Nanobody variants against a thioredoxin family protein

The target is a thioredoxin family protein from Gammaproteobacteria.

Target sequence: MKKIRIYVRRGCHLCERLLEELMPLVRDQMLLDVVDIESRSEWKEKFKTQIPVVEYEGKFVCRYKLDVSAIRRILANLGES

Starting nanobody, numbered sequentially along the chain: EVQLVESGGGLVQPGGSLTLSCAASGFTFSYAQMAWYRQAPGKKRELVAGIYDSIPLPYMDSVKGRFTISRDNAKNSVYLQMNSLRAEDTAVYYCAAQMHPRGGDEEAYDYWGQGTLVTVSS

Backbone model:
Amino acid sequence: MKKIRIYVRRGCHLCERLLEELMPLVRDQMLLDVVDIESRSEWKEKFKTQIPVVEYEGKFVCRYKLDVSAIRRILANLGES
Amino acid sequence: EVQLVESGGGLVQPGGSLTLSCAASGFTFSYAQMAWYRQAPGKKRELVAGIYDSIPLPYMDSVKGRFTISRDNAKNSVYLQMNSLRAEDTAVYYCAAQMHPRGGDEEAYDYWGQGTLVTVSS
């Protein structure tokens, strides 16, 4: 099963909101990897205050607000098999 | 000292229900990502369910719709409600914690409980 990743920080209200919107779209078809940027200095430096960020297969998908069309395109490619 | 203590395991008939609990101490519980893993005899340990803050992460396919993870930060506890139990759910169930979420891989969980045995048999 393919993974989708979200970078977050503790106490981030935008992160919580994005997670709540993302979960129903992906929970039946994908695993969800939640990563707190505070756990590595590399992530903290890369993302700083520009969170949440959603990535798929190492590539940027969206930040701050969910891009539903982008998620649906990802899901459509999973369903081809 | 970090401690995770599971309870609630036991013998149950197919179709039955159990609630597993995991009591945590020695760390700031509300910061941790918590999970339930299980290991059946002769099999790899596998992720059953995880929870980030108050948000359940996707469940393993075979337990979707039957198991529910939850947490109570005031009691430093995480729970697994298991309904419609099947023989294949027989395993030792482990509580696991990572202090800062680093993803869903087993290696990201720093602390593990001793496990509680669930046996589903007629």

All structures and binding outcomes here are computed predictions, not measurements.

The first replacement is Pro101→Asn in the binder's CDR3, and it is predicted to destabilize binding. Pro101 rests against target Asp36, and their backbones share a hydrogen bond. With Asn, the nanobody cannot be placed reliably on the target. The rigid proline ring may hold the loop in shape for that pairing. The starting design remains the template, the best design so far, on which the next step builds.

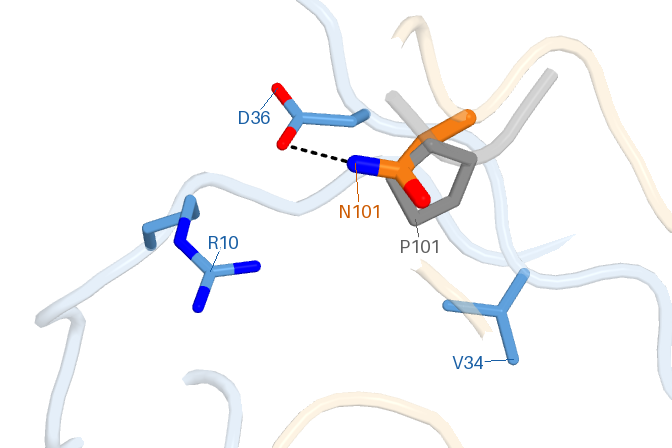
Pro101→Asn near target Arg10, Val34 and Asp36, with the old side chain gray, the new one orange and target residues blue. Throughout, dashed lines are the polar contacts of just the one model drawn; a bond that most other predictions lack is treated as absent in the text.

After His100→Arg in CDR3, the modeled interface is plausibly more stable. His100 touches target Ser39, whereas Arg lies along target Asp36 and Glu38 and forms a salt bridge with Asp36. A long, positively charged side chain appears to suit this acidic patch. Arg100 enters the template.

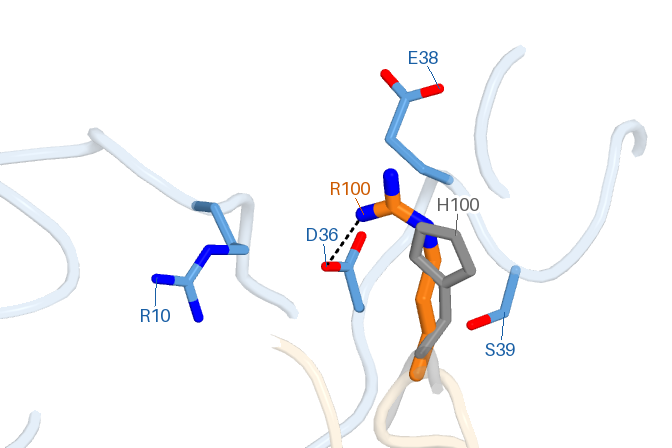
His100→Arg with target Arg10, Asp36, Glu38 and Ser39.

Per the model, Pro58→Asn in CDR2 probably enhances recognition of the target. Proline contacts target Met23, Arg27, Leu31 and Leu32. Asn keeps only the leucines but hydrogen bonds to the Leu32 backbone, which a proline side chain cannot do. Binder Leu57 and Pro101 gain contact with target Val34 and Val35, respectively, while binder Lys64 loses a hydrogen bond to the target's Asp28 backbone. A closer fit along this target strand may explain the gain, and Asn58 is kept.

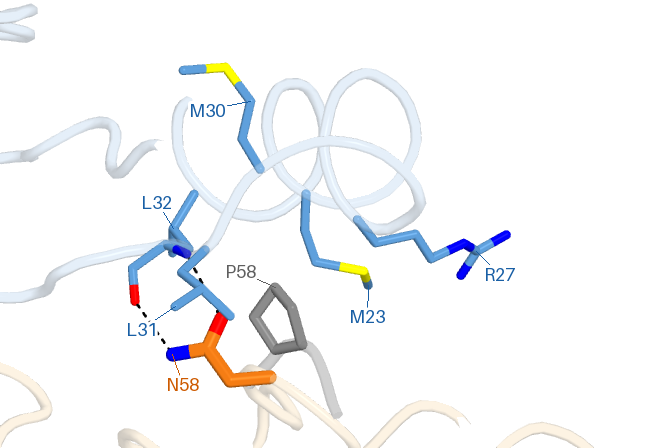
Pro58→Asn with target Met23, Arg27, Leu31 and Leu32.

The next step is Gly103→Ile in CDR3, predicted to be strongly destabilizing for binding. The glycine backbone hydrogen bonds to that of target Val34, and the variant has no dependable bound arrangement. Such a close approach between backbones may leave little room for a branched side chain. The template keeps Gly103.

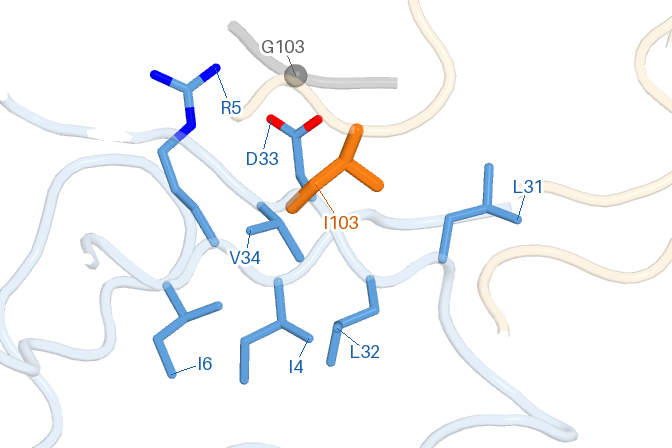
Gly103→Ile laid onto the template's pose, near target Arg5, Leu32, Asp33 and Val34.

With Gly104→Leu, one position along, the computed interface is plausibly more stable. The backbone hydrogen bond to target Asp33 survives, and the new side chain settles against target Lys3, Leu31 and Asp33. Leucine probably covers strand surface that glycine leaves bare, including the nonpolar stem of the lysine. Leu104 is carried forward.

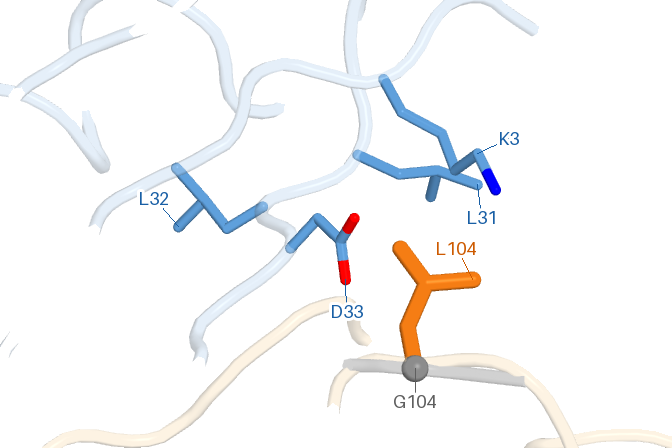
Gly104→Leu with target Lys3, Leu31, Leu32 and Asp33.

In the model, Tyr52→Leu in CDR2 probably impairs recognition severely. The tyrosine spans a hydrophobic patch formed by target Val8, Leu19 and Val34, of which leucine reaches only Val34. A new contact between binder Leu104 and target Leu32 does not compensate. The patch seems to need the breadth of the aromatic ring, and Tyr52 stays.

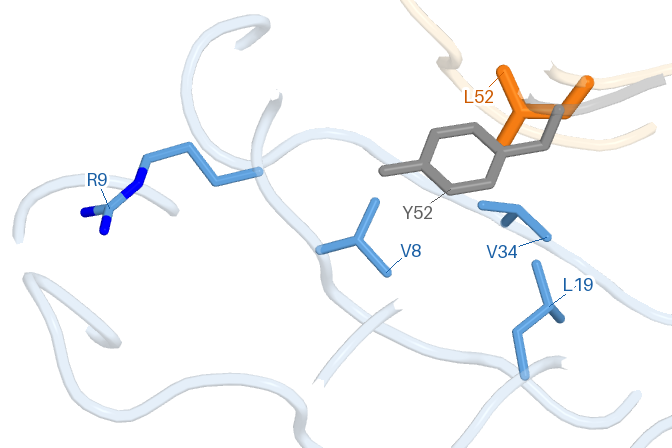
Tyr52→Leu with target Val8, Leu19 and Val34.

For Tyr31→Pro in CDR1, the predicted verdict is roughly neutral for binding. Tyrosine leans on target Arg10, which proline only grazes. Binder Met99 gains a backbone hydrogen bond to Arg10, while binder Leu57 loses contact with target Val34, so gains and losses may cancel. The template is unchanged.

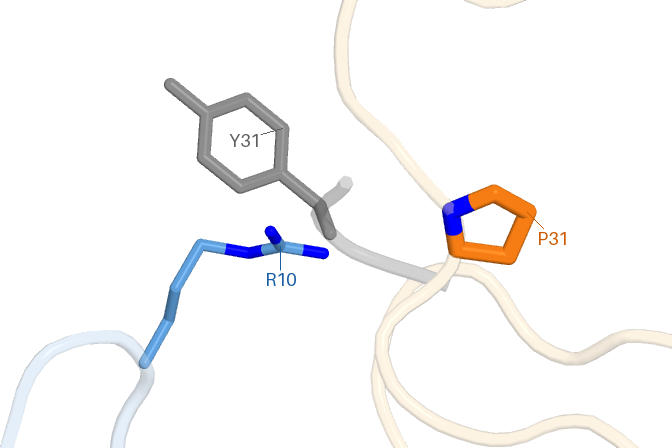
Tyr31→Pro beside target Arg10.

The modeled interface after Leu104→Phe in CDR3 is plausibly far less stable. Leucine fits against target Lys3, Leu31 and Asp33, but phenylalanine merely brushes Leu32 and Asp33 and lacks the backbone hydrogen bond. Binder Ile55, Arg100 and Pro101 also lose their respective contacts with target Glu20, Asp36 and Val34. The larger, rigid ring may push the loop out of place. Leu104 is retained.

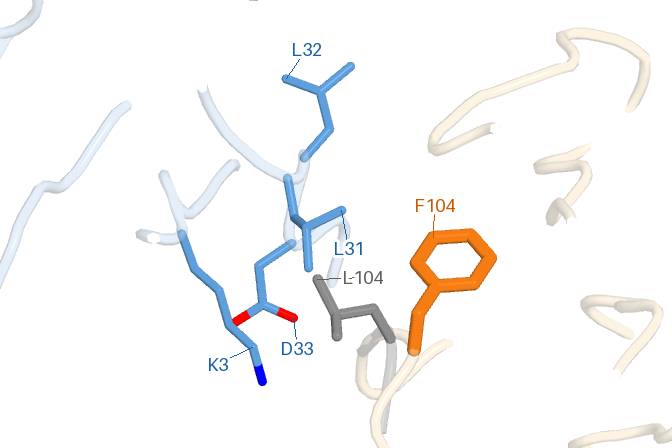
Leu104→Phe with target Lys3, Leu31, Leu32 and Asp33.

Gly103→Glu in CDR3 is predicted to impair recognition greatly. The backbone bond to target Val34 disappears, and glutamate makes only glancing contact with target Arg5, Asp33 and Val35. Binder Arg100 and Arg102 pick up contacts with target Ser39 and Trp43, but binder Pro101 leaves target Val34 and Val35, and binder Ile55 leaves target Glu20. The loop apparently shifts to accommodate a side chain, and the replacement is dropped.

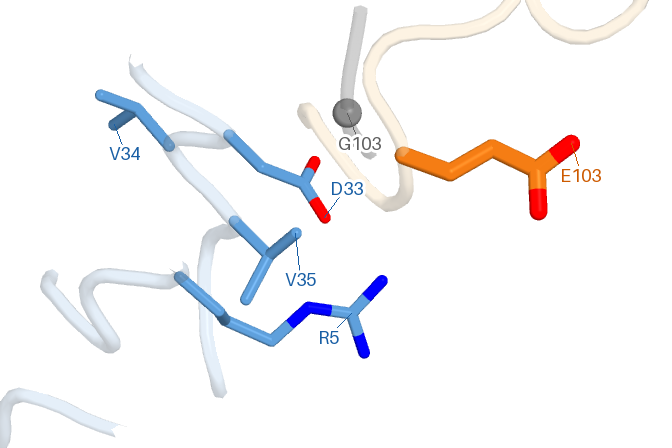
Gly103→Glu with target Arg5, Asp33, Val34 and Val35.

The replacement Tyr31→Val in CDR1 is computed to be destabilizing for binding. Both side chains sit against target Arg10, so the contacts do not explain the loss, or why proline is tolerated here when valine is not. Tyr31 stays in the template.

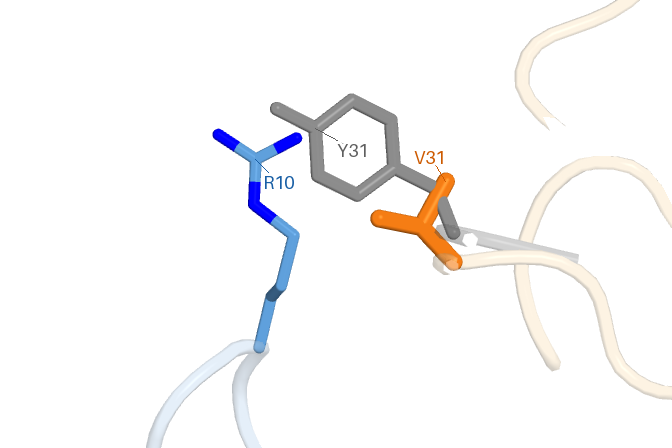
Tyr31→Val beside target Arg10.

After Arg100→Thr in CDR3, the predicted interface is plausibly less stable. In the current template, arginine reaches target Asp36, Glu38 and Ser39, while threonine reaches only Asp36. Binder Asn58 lets go of target Leu32, and binder Pro101 no longer rests on Asp36, although binder Leu57 and Lys64 gain hydrogen bonds to the target backbone. A short, neutral side chain seems a poorer match for the acidic patch. Arg100 remains.

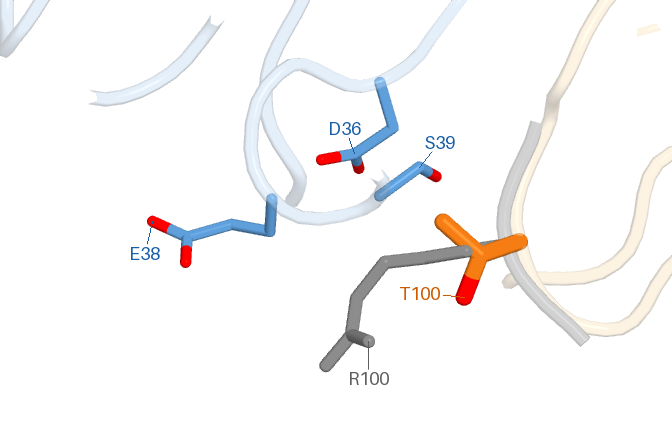
Arg100→Thr with target Asp36, Glu38 and Ser39.

Per the model, Gly103→Lys in CDR3 probably impairs recognition by a wide margin. Where glycine pairs with the backbone of target Val34, the lysine variant yields no trustworthy placement. Hydrophobic, acidic and basic replacements all fare badly here, which points to limited space or a backbone shape that favors glycine, rather than to charge. Gly103 is kept.

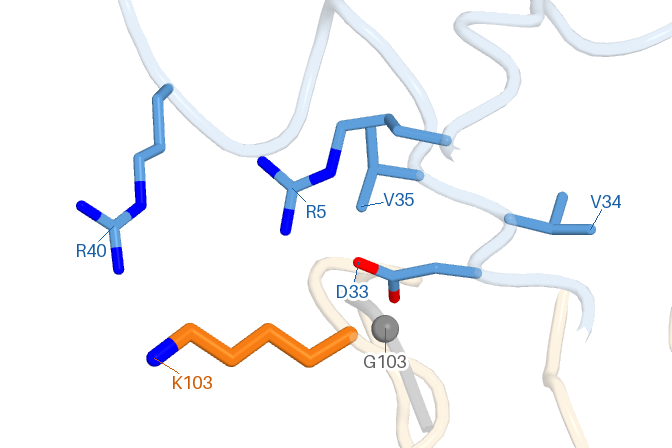
Gly103→Lys laid onto the template's pose, near target Arg5, Asp33, Val34 and Val35.

For Pro101→Tyr in CDR3, the computed verdict is strongly destabilizing. Proline now lies against target Val34, Val35 and Asp36, and its backbone hydrogen bonds to Asp36 and Ser39. The variant's position is too uncertain for its contacts to be read. As with Asn, losing the ring's constraint may loosen the loop, and the bulk of tyrosine may add crowding. The template keeps Pro101.

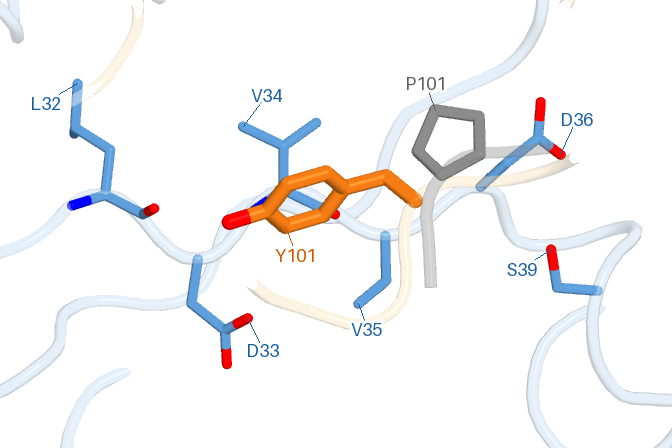
Pro101→Tyr laid onto the template's pose, near target Val34, Val35, Asp36 and Ser39.

With Asn58→Tyr in CDR2, the modeled interface is plausibly much less stable. Tyrosine still touches target Leu31 but gives up both the contact with Leu32 and the hydrogen bond to its backbone. A compact amide probably fits this stretch of strand better than a large ring whose polar group sits at the far end. Asn58 stays.

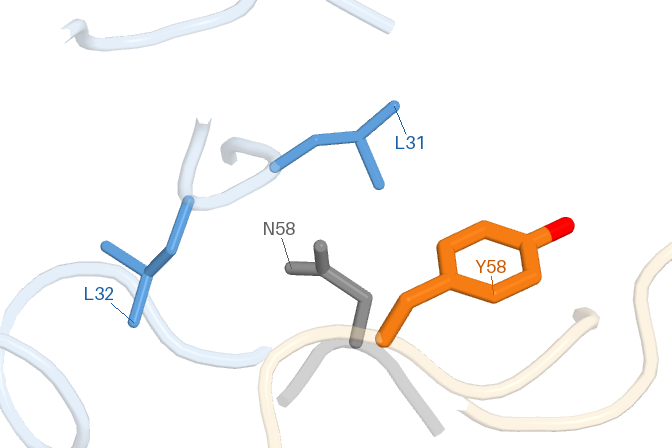
Asn58→Tyr with target Leu31 and Leu32.

According to the model, Asp53→Leu in CDR2 probably enhances recognition. Aspartate holds a negative charge close to Glu16 on a target helix, whereas leucine rests against that residue without repulsion. Elsewhere, binder Leu57 and Met99 gain backbone hydrogen bonds to target Leu32 and Arg10, binder Asn58 loses its hold on target Leu31 and Leu32, and binder Arg100 comes near the like-charged Arg10. Relief of the acidic clash is a likely source of the net gain. Leu53 joins the template.

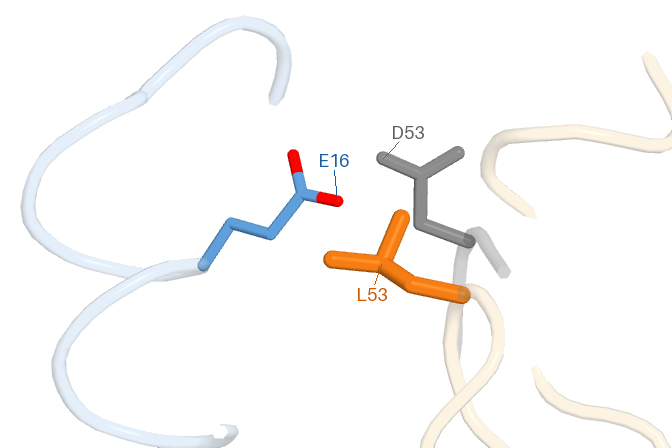
Asp53→Leu beside target Glu16.

The replacement Gln33→Leu in the binder's CDR1 is predicted to stabilize binding. Either side chain scarcely reaches target Val34, so direct contact does not explain the result. Binder Asn58 regains target Leu31 and its bond to the Leu32 backbone, and binder Lys64 bonds to the backbone of target Arg27. Meanwhile, binder Leu57 and Gly103 lose their backbone bonds to target Leu32 and Val34, and binder Arg102 leaves target Ser39. The effect may come indirectly, through how the loops settle. Leu33 is adopted.

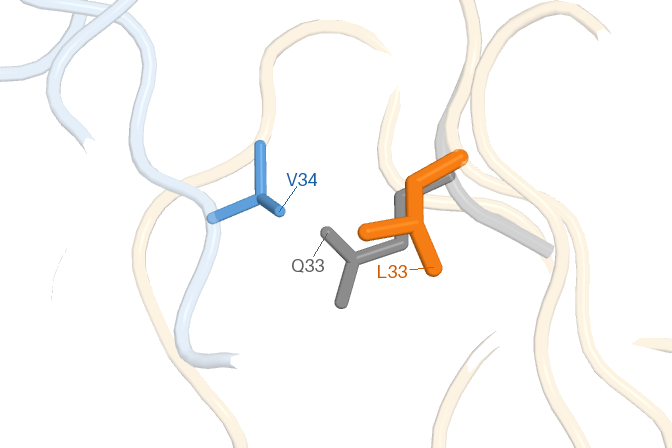
Gln33→Leu near target Val34.

The best design overall carries Gln33→Leu, Asp53→Leu, Pro58→Asn, His100→Arg and Gly104→Leu. It is predicted to bind far better than the start, and its interface is modeled with confidence.

Final sequence: EVQLVESGGGLVQPGGSLTLSCAASGFTFSYALMAWYRQAPGKKRELVAGIYLSIPLNYMDSVKGRFTISRDNAKNSVYLQMNSLRAEDTAVYYCAAQMRPRGLDEEAYDYWGQGTLVTVSS

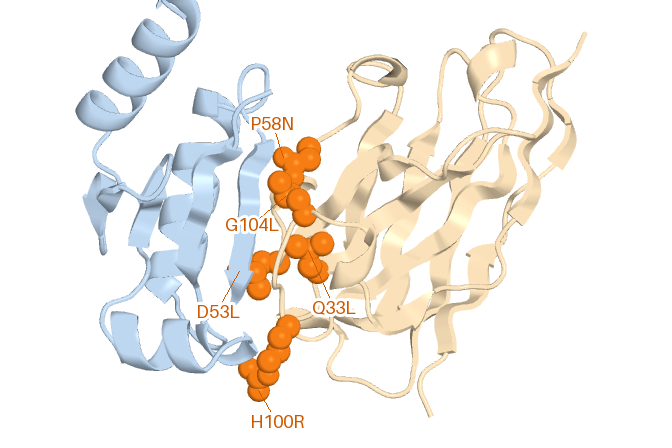
The final complex, with the target pale blue, the binder pale orange and side chains that differ from the start as orange spheres.

The predictions favor a binder whose CDR2 and CDR3 fit closely along the target strand from Leu31 to Asp36. In CDR3, that means a long, positive Arg100 for target Asp36 and Glu38, a rigid Pro101, no side chain at 103, and an aliphatic Leu104 against target Lys3, Leu31 and Asp33. In CDR2, they favor aromatic Tyr52 over target Val8, Leu19 and Val34, uncharged Leu53 beside target Glu16, and a small hydrogen bonding Asn58 at the backbone of target Leu32. In CDR1, leucine is preferred to glutamine at 33, and tyrosine or proline to valine at 31.

The predictions argue against adding a side chain at binder position 103, replacing Pro101, or trading Tyr52 or Arg100 for something shorter. They also disfavor large aromatic rings at binder positions 58 and 104, and a negative charge facing target Glu16.